# A minibinder against a Paracoccaceae response regulatory domain

The target was a response regulatory domain-containing protein from Paracoccaceae, possibly a single domain of it: MGPHGTRHGGPAIALVCDAPAIGRRLAQDLECLGGSLRSYPAGPATRDALCADPPDLVIAVVMARDPSALCLCQSVGQTEPFAATRLVVLQDTCREIDHRRARALGADASLPLPCDPAQLREAALRLLAEHA

The starting binder was an 84-residue miniprotein: MSIKELIKLVKAIPDPGDKIEVLRELIIIRIKRVKEGDKDGVEELKEVMNALFEFLFENPEFESGPAYDVLYEGQQVLKELRRQ

Predicted complex (target, then binder):
Amino acid sequence: MGPHGTRHGGPAIALVCDAPAIGRRLAQDLECLGGSLRSYPAGPATRDALCADPPDLVIAVVMARDPSALCLCQSVGQTEPFAATRLVVLQDTCREIDHRRARALGADASLPLPCDPAQLREAALRLLAEHA
Amino acid sequence: MSIKELIKLVKAIPDPGDKIEVLRELIIIRIKRVKEGDKDGVEELKEVMNALFEFLFENPEFESGPAYDVLYEGQQVLKELRRQ
Repeated sequence: MGPHGTRHGGPAIALVCDAPAIGRRLAQDLECLGGSLRSYPAGPATRDALCADPPDLVIAVVMARDPSALCLCQSVGQTEPFAATRLVVLQDTCREIDHRRARALGADASLPLPCDPAQLREAALRLLAEHA
Repeated sequence: MSIKELIKLVKAIPDPGDKIEVLRELIIIRIKRVKEGDKDGVEELKEVMNALFEFLFENPEFESGPAYDVLYEGQQVLKELRRQ
């Protein structure tokens, strides 16, 4: 098993979302990327699981009422196990302060929610191709 | 005084604006120390950044551009260290 646990199946993607319907829709939008996609809630158990087997890409849904997702994004942006992990933040608000927050959290890209599936896939592919 | 004890004193500041300003200054000082090669500054920077993130997450009405800008600078410094 390689460092991401998806060596022979393509990129490892973690989708972090506490809203099941939104998560299912996003998972459908990402299905064509191949590799592995795993869905997680935005809690501390997810942080521990992702630390143990860091993905290539985390896609995190940040809702105004979900501080757990912000804490998880902060951990991905700051900790050593995630040094090669890219972060996309999907936000239900798109004020300038929301973009500054995403940048501060270490996001490599931020997109609005609802998200154009083509834009989401393009961002994911770009970041996975740039993966060092 | 340990950074954890200092953060505890800062959390006791009653005015949210003053609290944020002190946290920003502590981050700025640690960014400078890290850039100068002070290894102890790295963990202290992380601790103070975490304290400011926690406050903003719990108190979103006090989010501000200057607060997130200093957190972004800290994030960039930490990213550079991980690449070394």

The site comprised two helical stretches of the target, roughly Pro67 to Gln78 and Glu96 to Leu105, and their adjoining loops. From binder helix 3, Phe53 and Phe57 covered a patch that included target Leu70, Cys71 and Leu105. Binder Glu63, in the following loop, faced target arginines, and helix 4 ran from target Ile97 past Ala104 to Gln78.

All structures and outcomes here came from computed predictions, with no affinity measured. Each round mutated the best design so far, called the template.

## The central aromatics and their surroundings

In round 1, tyrosine 68 to asparagine made the binder's predicted binding far worse. The tyrosine had lain against target Ile97, Arg100, Arg101 and Ala104, and without it the binder could not be placed reliably. A short amide probably could not replace a broad ring over the isoleucine and the arginines' aliphatic stems.

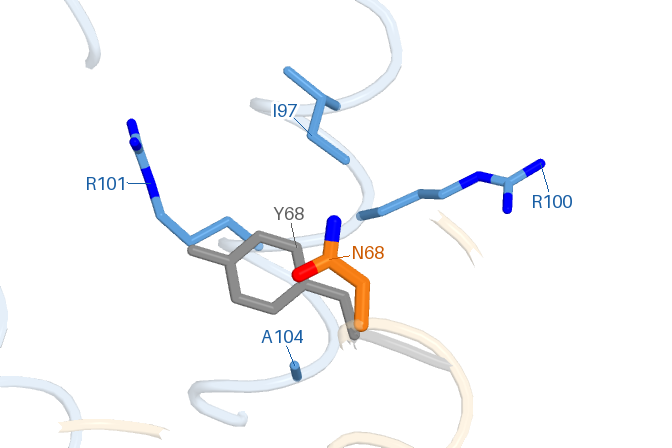
Tyrosine 68 (gray) to asparagine (orange), overlaid on the earlier pose, with target Ile97, Arg100, Arg101 and Ala104 in blue. Only one of the repeated predictions is pictured each time, with dashes for its possible hydrogen bonds; the description keeps to bonds found in a majority of the models.

With phenylalanine 53 to leucine and valine 77 to alanine in round 2, the binder was predicted to bind worse. Leucine kept the ring's contacts with target Gln74 and Leu105 but missed Ala104, while binder position 77 had no consistent target contact. A less well filled patch or altered packing within the binder could have been responsible.

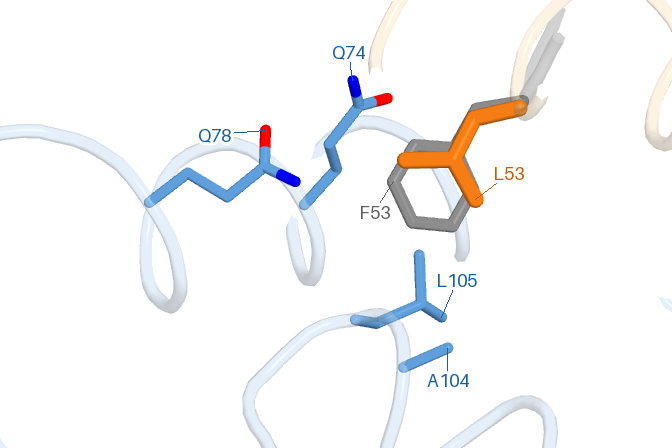
Phenylalanine 53 to leucine, beside target Gln74, Ala104 and Leu105.

All told, round 3's variant, phenylalanine 57 to tyrosine with glutamate 63 to histidine, bound far more weakly in the model. No dependable pose emerged. The pair added a hydroxyl where the ring had met target Leu70, Cys71 and Leu105, and removed the charge that had paired with target Arg95 and Arg101. Either could have been costly.

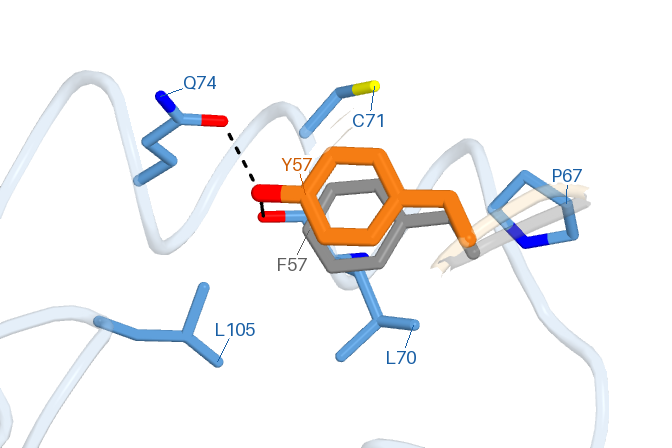
Phenylalanine 57 to tyrosine, near target Leu70, Cys71 and Leu105.

When the binder carried glutamine 75 to glutamate and arginine 82 to lysine in round 4, its predicted affinity fell. The glutamine had touched target Gly77 and Gly106 and hydrogen-bonded to the Ala104 backbone; glutamate, which cannot donate such a bond, rested on target Gln78. Lysine lost the arginine's bonds to the target backbone at Gly77 and Gln78. Both losses plausibly contributed.

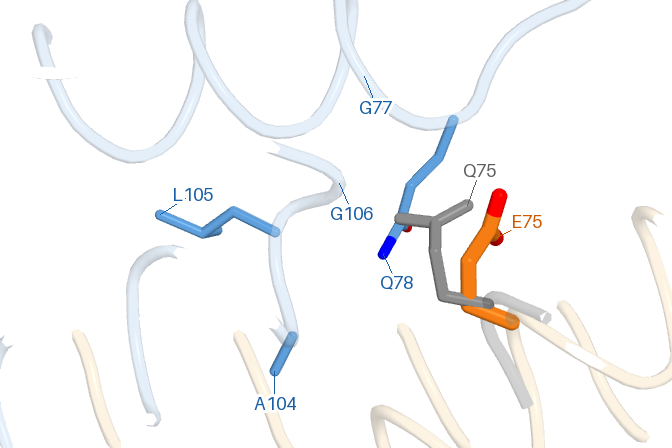
Glutamine 75 to glutamate, among target Gly77, Gln78, Ala104 and Gly106.

## Around the loop between helices 3 and 4

Round 5 brought glycine 65 to tyrosine, which improved predicted binding. The glycine, early in binder helix 4, had only grazed target Ile97 and Arg100. The ring settled against both and reached Glu96, probably covering unused surface, while binder Glu63 gained a salt bridge to target Arg65. This became the template.

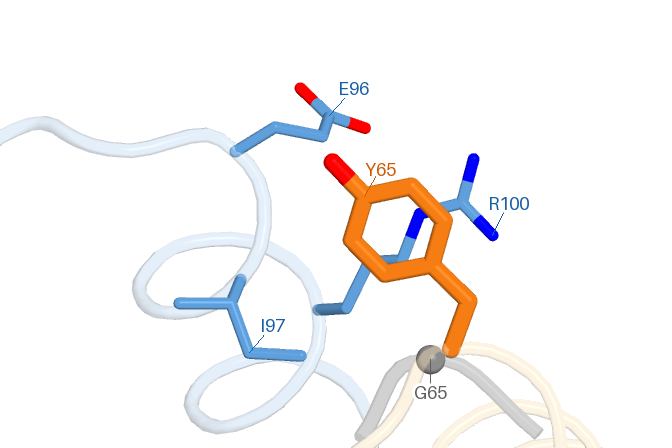
Glycine 65 to tyrosine, with target Glu96, Ile97 and Arg100.

Set against that template, round 6's phenylalanine 57 to tyrosine with proline 60 to tyrosine came out far behind in computed affinity. Binder Tyr57 kept target Leu70 but lost Cys71 and Leu105. Binder position 60 traded packing on target Arg65 for a hydrogen bond to Arg95. A poorly accommodated hydroxyl, or a loop loosened without its proline, may have outweighed that bond.

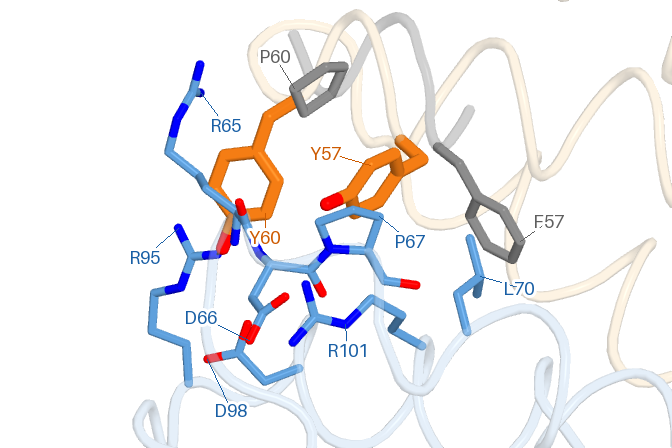
Phenylalanine 57 and proline 60, each to tyrosine, near target Arg65, Leu70 and Arg95.

In round 7, phenylalanine 53 to serine with serine 64 to arginine made modelled binding far worse. The complex had no trustworthy arrangement. Serine presumably left target Gln74, Ala104 and Leu105 uncovered, while the arginine, at a position that had brushed target Ile97, brought positive charge toward a basic surface.

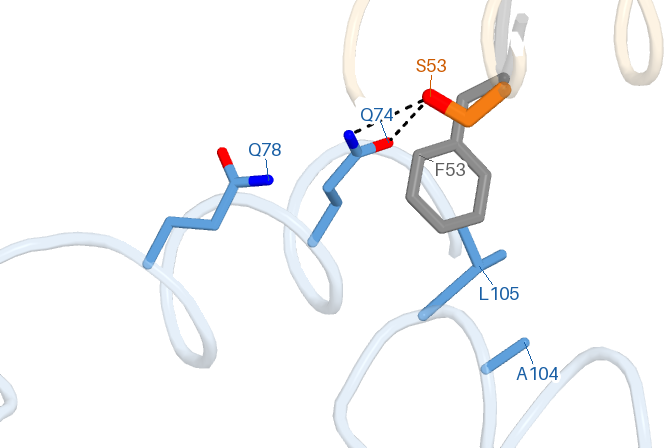
Phenylalanine 53 to serine, beside target Gln74, Ala104 and Leu105.

With glutamate 63 to lysine alone in round 8, the binder was expected to bind far worse. The glutamate had bridged target Arg65 and Arg101 and leaned on Ile97; the lysine variant found no convincing placement. The likely cause was attraction turned into repulsion.

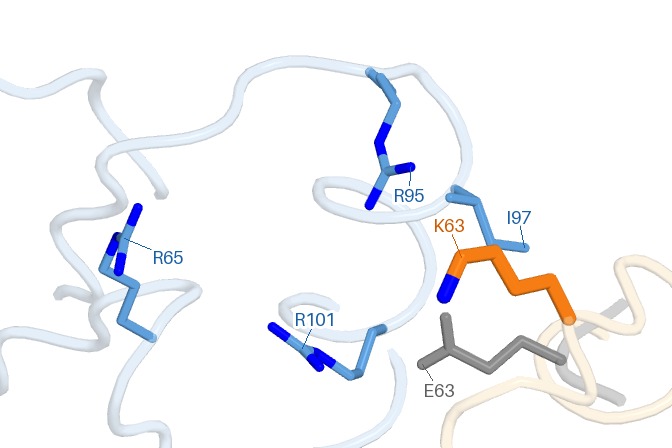
Glutamate 63 to lysine, among target Arg65, Arg95, Ile97 and Arg101.

## Along the target helix bearing Gln74 and Gln78

Overall, round 9's variant, lysine 46 to valine with asparagine 50 to serine, was predicted to bind more strongly. The contacts did not explain why: valine skimmed target Gln78 as lysine had, and serine kept the asparagine's hydrogen bond to target Gln74. Both mutations entered the template, their separate effects unknown.

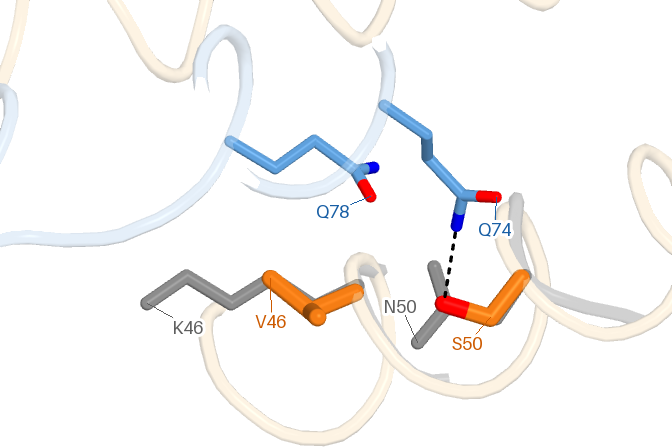
Lysine 46 to valine and asparagine 50 to serine, with target Gln74 and Gln78.

When the binder carried arginine 82 to tryptophan in round 10, its computed affinity held about steady. The arginine had bonded to the target backbone at Gly77 and Gln78 and touched Ala83; the indole spread over target Gln78, Thr79, Glu80 and Ala83. Packing apparently compensated for lost hydrogen bonds, and the template kept its arginine.

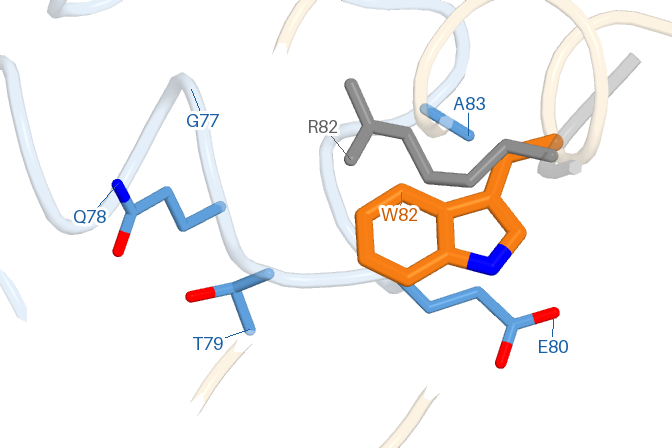
Arginine 82 to tryptophan, beside target Gly77, Gln78, Glu80 and Ala83.

Round 11 paired phenylalanine 57 to tyrosine with tyrosine 72 to methionine, which greatly worsened predicted binding. Binder Tyr57 again left target Cys71 and Leu105, this time bonding to the Arg65 backbone, and binder Ser50 and Phe53 lost target Gln74. Methionine kept its predecessor's contacts with target Arg103 and Ala104 and added Arg100. This suggested a displaced helix 3, although Tyr57 was never tested alone.

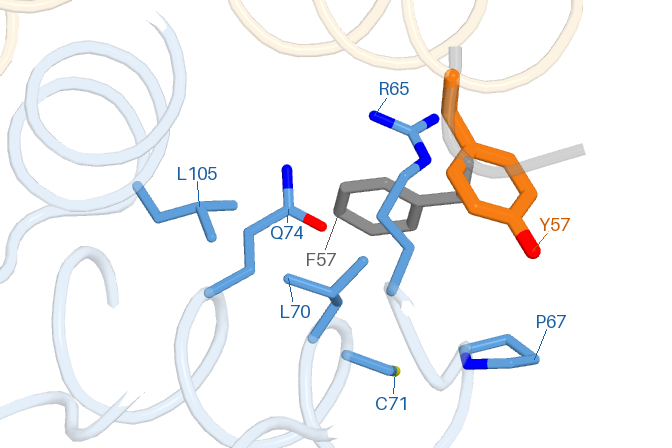
Phenylalanine 57 to tyrosine, among target Arg65, Leu70, Cys71 and Leu105.

Against the template, leucine 78 to isoleucine came out ahead in predicted affinity in round 12. Both isomers made only glancing contact with target Gln78, so the effect was probably indirect. Binder Arg82 gave up target Gly77 and Ala83 for a salt bridge with Glu80, and binder Arg83 bonded to the backbone of target Ala83. The isoleucine was carried forward.

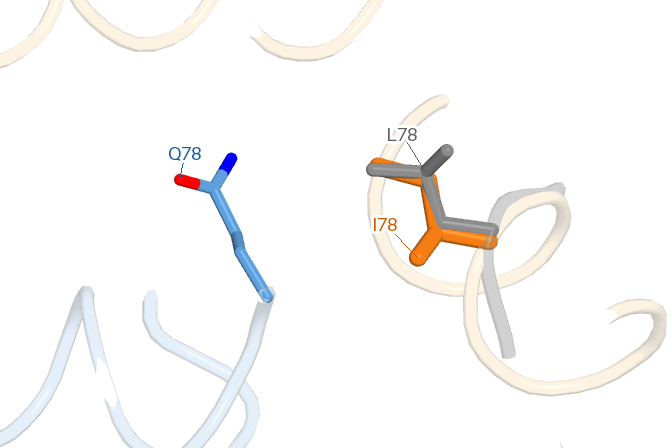
Leucine 78 to isoleucine, next to target Gln78.

## The charged edges and the patch between them

In round 13, methionine 1 to proline with arginine 82 to tryptophan made predicted binding worse. Neither residue at binder position 1 engaged the target steadily. Tryptophan lay on target Glu80 and Ala83, forfeiting the Glu80 salt bridge and the Gln78 backbone bond, and binder Asp69 lost its pairing with target Arg103. Neither mutation could be blamed individually.

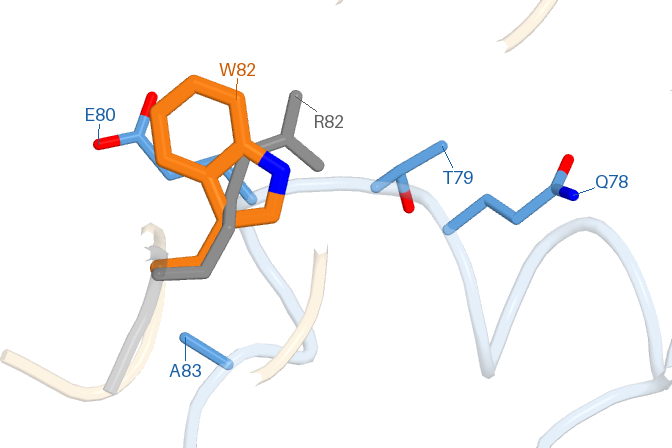
Arginine 82 to tryptophan, near target Gln78, Glu80 and Ala83.

When glutamate 63 to lysine was made again in round 14, the binder was predicted to bind far worse. Its salt bridges to target Arg65 and Arg101 were again impossible and its placement uncertain. The intervening improvements had evidently not made a positive charge tolerable here.

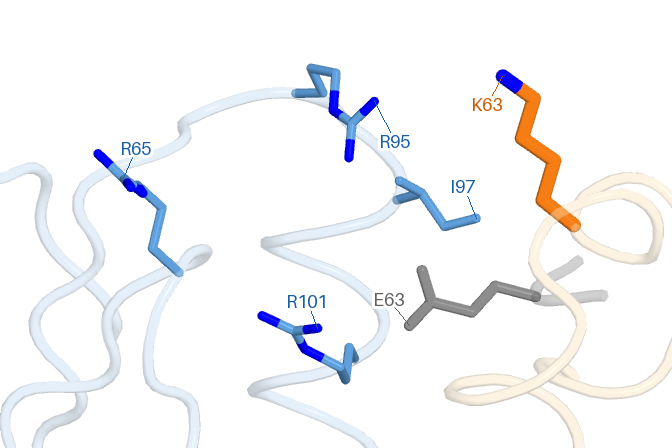
Glutamate 63 to lysine, with target Arg65, Arg95, Ile97 and Arg101.

All told, round 15's variant, lysine 79 to glutamine with arginine 82 to tryptophan, bound far more weakly in the model. The lysine had bonded to the backbone of target Gly106 and paired with Asp108, whereas glutamine scarcely reached target Gly77 and Gly106. Tryptophan sat on target Thr79 and Glu80. Since it had been neutral alone on an earlier template, suspicion fell on losing the lysine, or both salt bridges together.

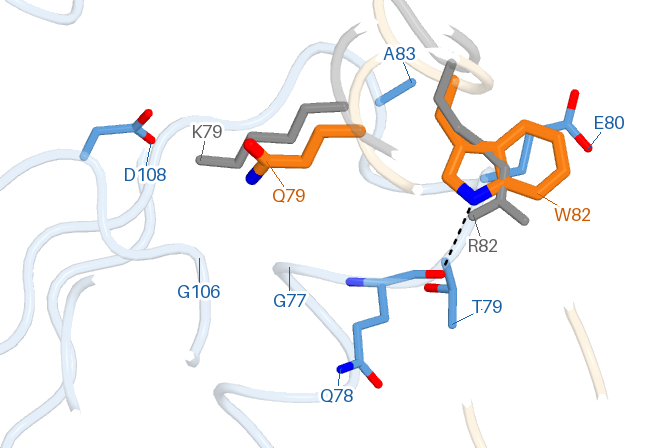
Lysine 79 to glutamine and arginine 82 to tryptophan, with target Glu80, Gly106 and Asp108.

When the binder carried phenylalanine 53 to histidine and lysine 79 to glutamate in round 16, its expected affinity fell. Histidine preserved the packing on target Gln74, Ala104 and Leu105 and added a bond to the Ala104 backbone. Glutamate replaced a salt bridge with a like charge beside target Asp108, a plausible penalty, though the more polar ring may also have cost something.

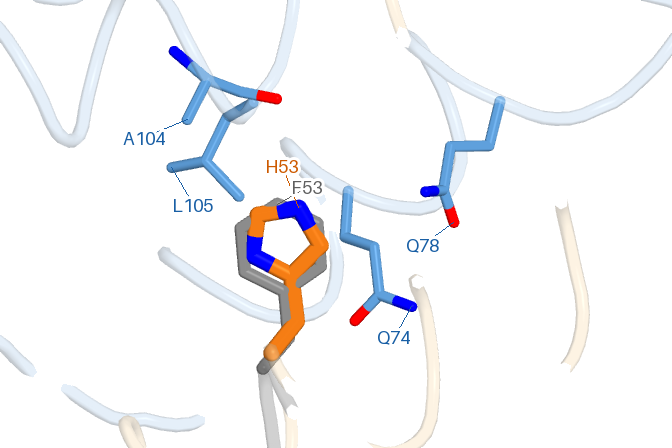
Phenylalanine 53 to histidine, beside target Gln74, Ala104 and Leu105.

Round 17 brought phenylalanine 53 to aspartate, which sharply worsened predicted binding. No reliable complex was obtained. A small carboxylate would be expensive to bury against target Ala104 and Leu105, and probably could not fill the space the ring had left.

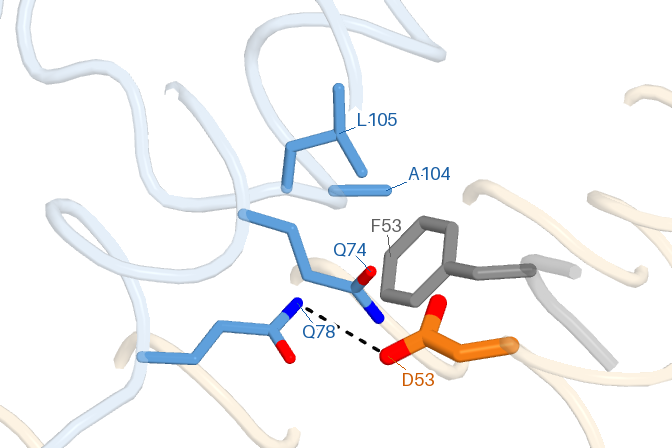
Phenylalanine 53 to aspartate, near target Gln74, Ala104 and Leu105.

Set against the template, round 18's aspartate 38 to glutamate with arginine 82 to tryptophan came out ahead in computed affinity. Tryptophan exchanged the arginine's polar bonds for packing across target Gln78, Thr79, Glu80 and Ala83, while binder position 38 had no lasting target contact before or after. The same packing had brought no gain in round 10, so the contacts left this result unexplained. Both mutations were kept.

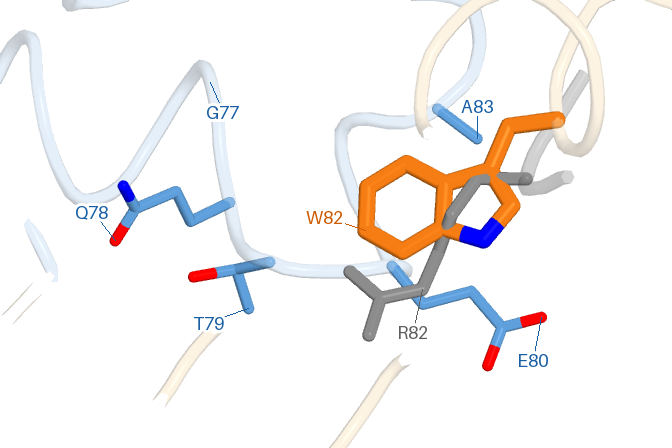
Arginine 82 to tryptophan, among target Gln78, Thr79, Glu80 and Ala83.

## The interface as a whole

The best design, predicted to bind far better than the start, came from round 18: MSIKELIKLVKAIPDPGDKIEVLRELIIIRIKRVKEGEKDGVEELVEVMSALFEFLFENPEFESYPAYDVLYEGQQVIKELWRQ

It carried Glu38, Val46, Ser50, Tyr65, Ile78 and Trp82, and its interface was modelled with confidence.

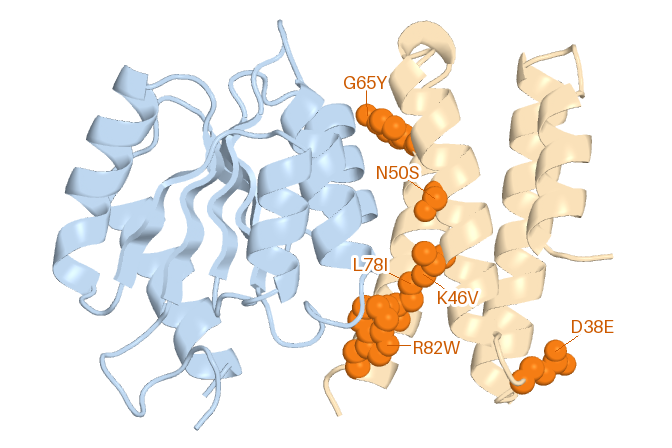
The final complex, with the target pale blue, the binder pale orange and side chains differing from the start as orange spheres.

The predictions favored an aromatic centre: binder Phe53 over target Gln74 and Leu105, binder Phe57 over target Pro67, Leu70 and Cys71, and binder Tyr65 and Tyr68 against target Ile97 and Arg100. Small polar residues at binder positions 53 and 68 fared very badly, as did every variant containing Tyr57.

Around that centre, they favored a binder with glutamate at 63 near the target's arginines, although its salt bridges did not persist in the final model, glutamine at 75 against the target backbone, and lysine at 79 opposite target Asp108. The evidence for the latter two came only from paired mutations, as did that for binder Val46 and Ser50. Isoleucine was preferred to leucine at binder position 78, while 82 took arginine or tryptophan depending on context. The clearest things to avoid were stripping the central rings and placing a positive charge at binder position 63.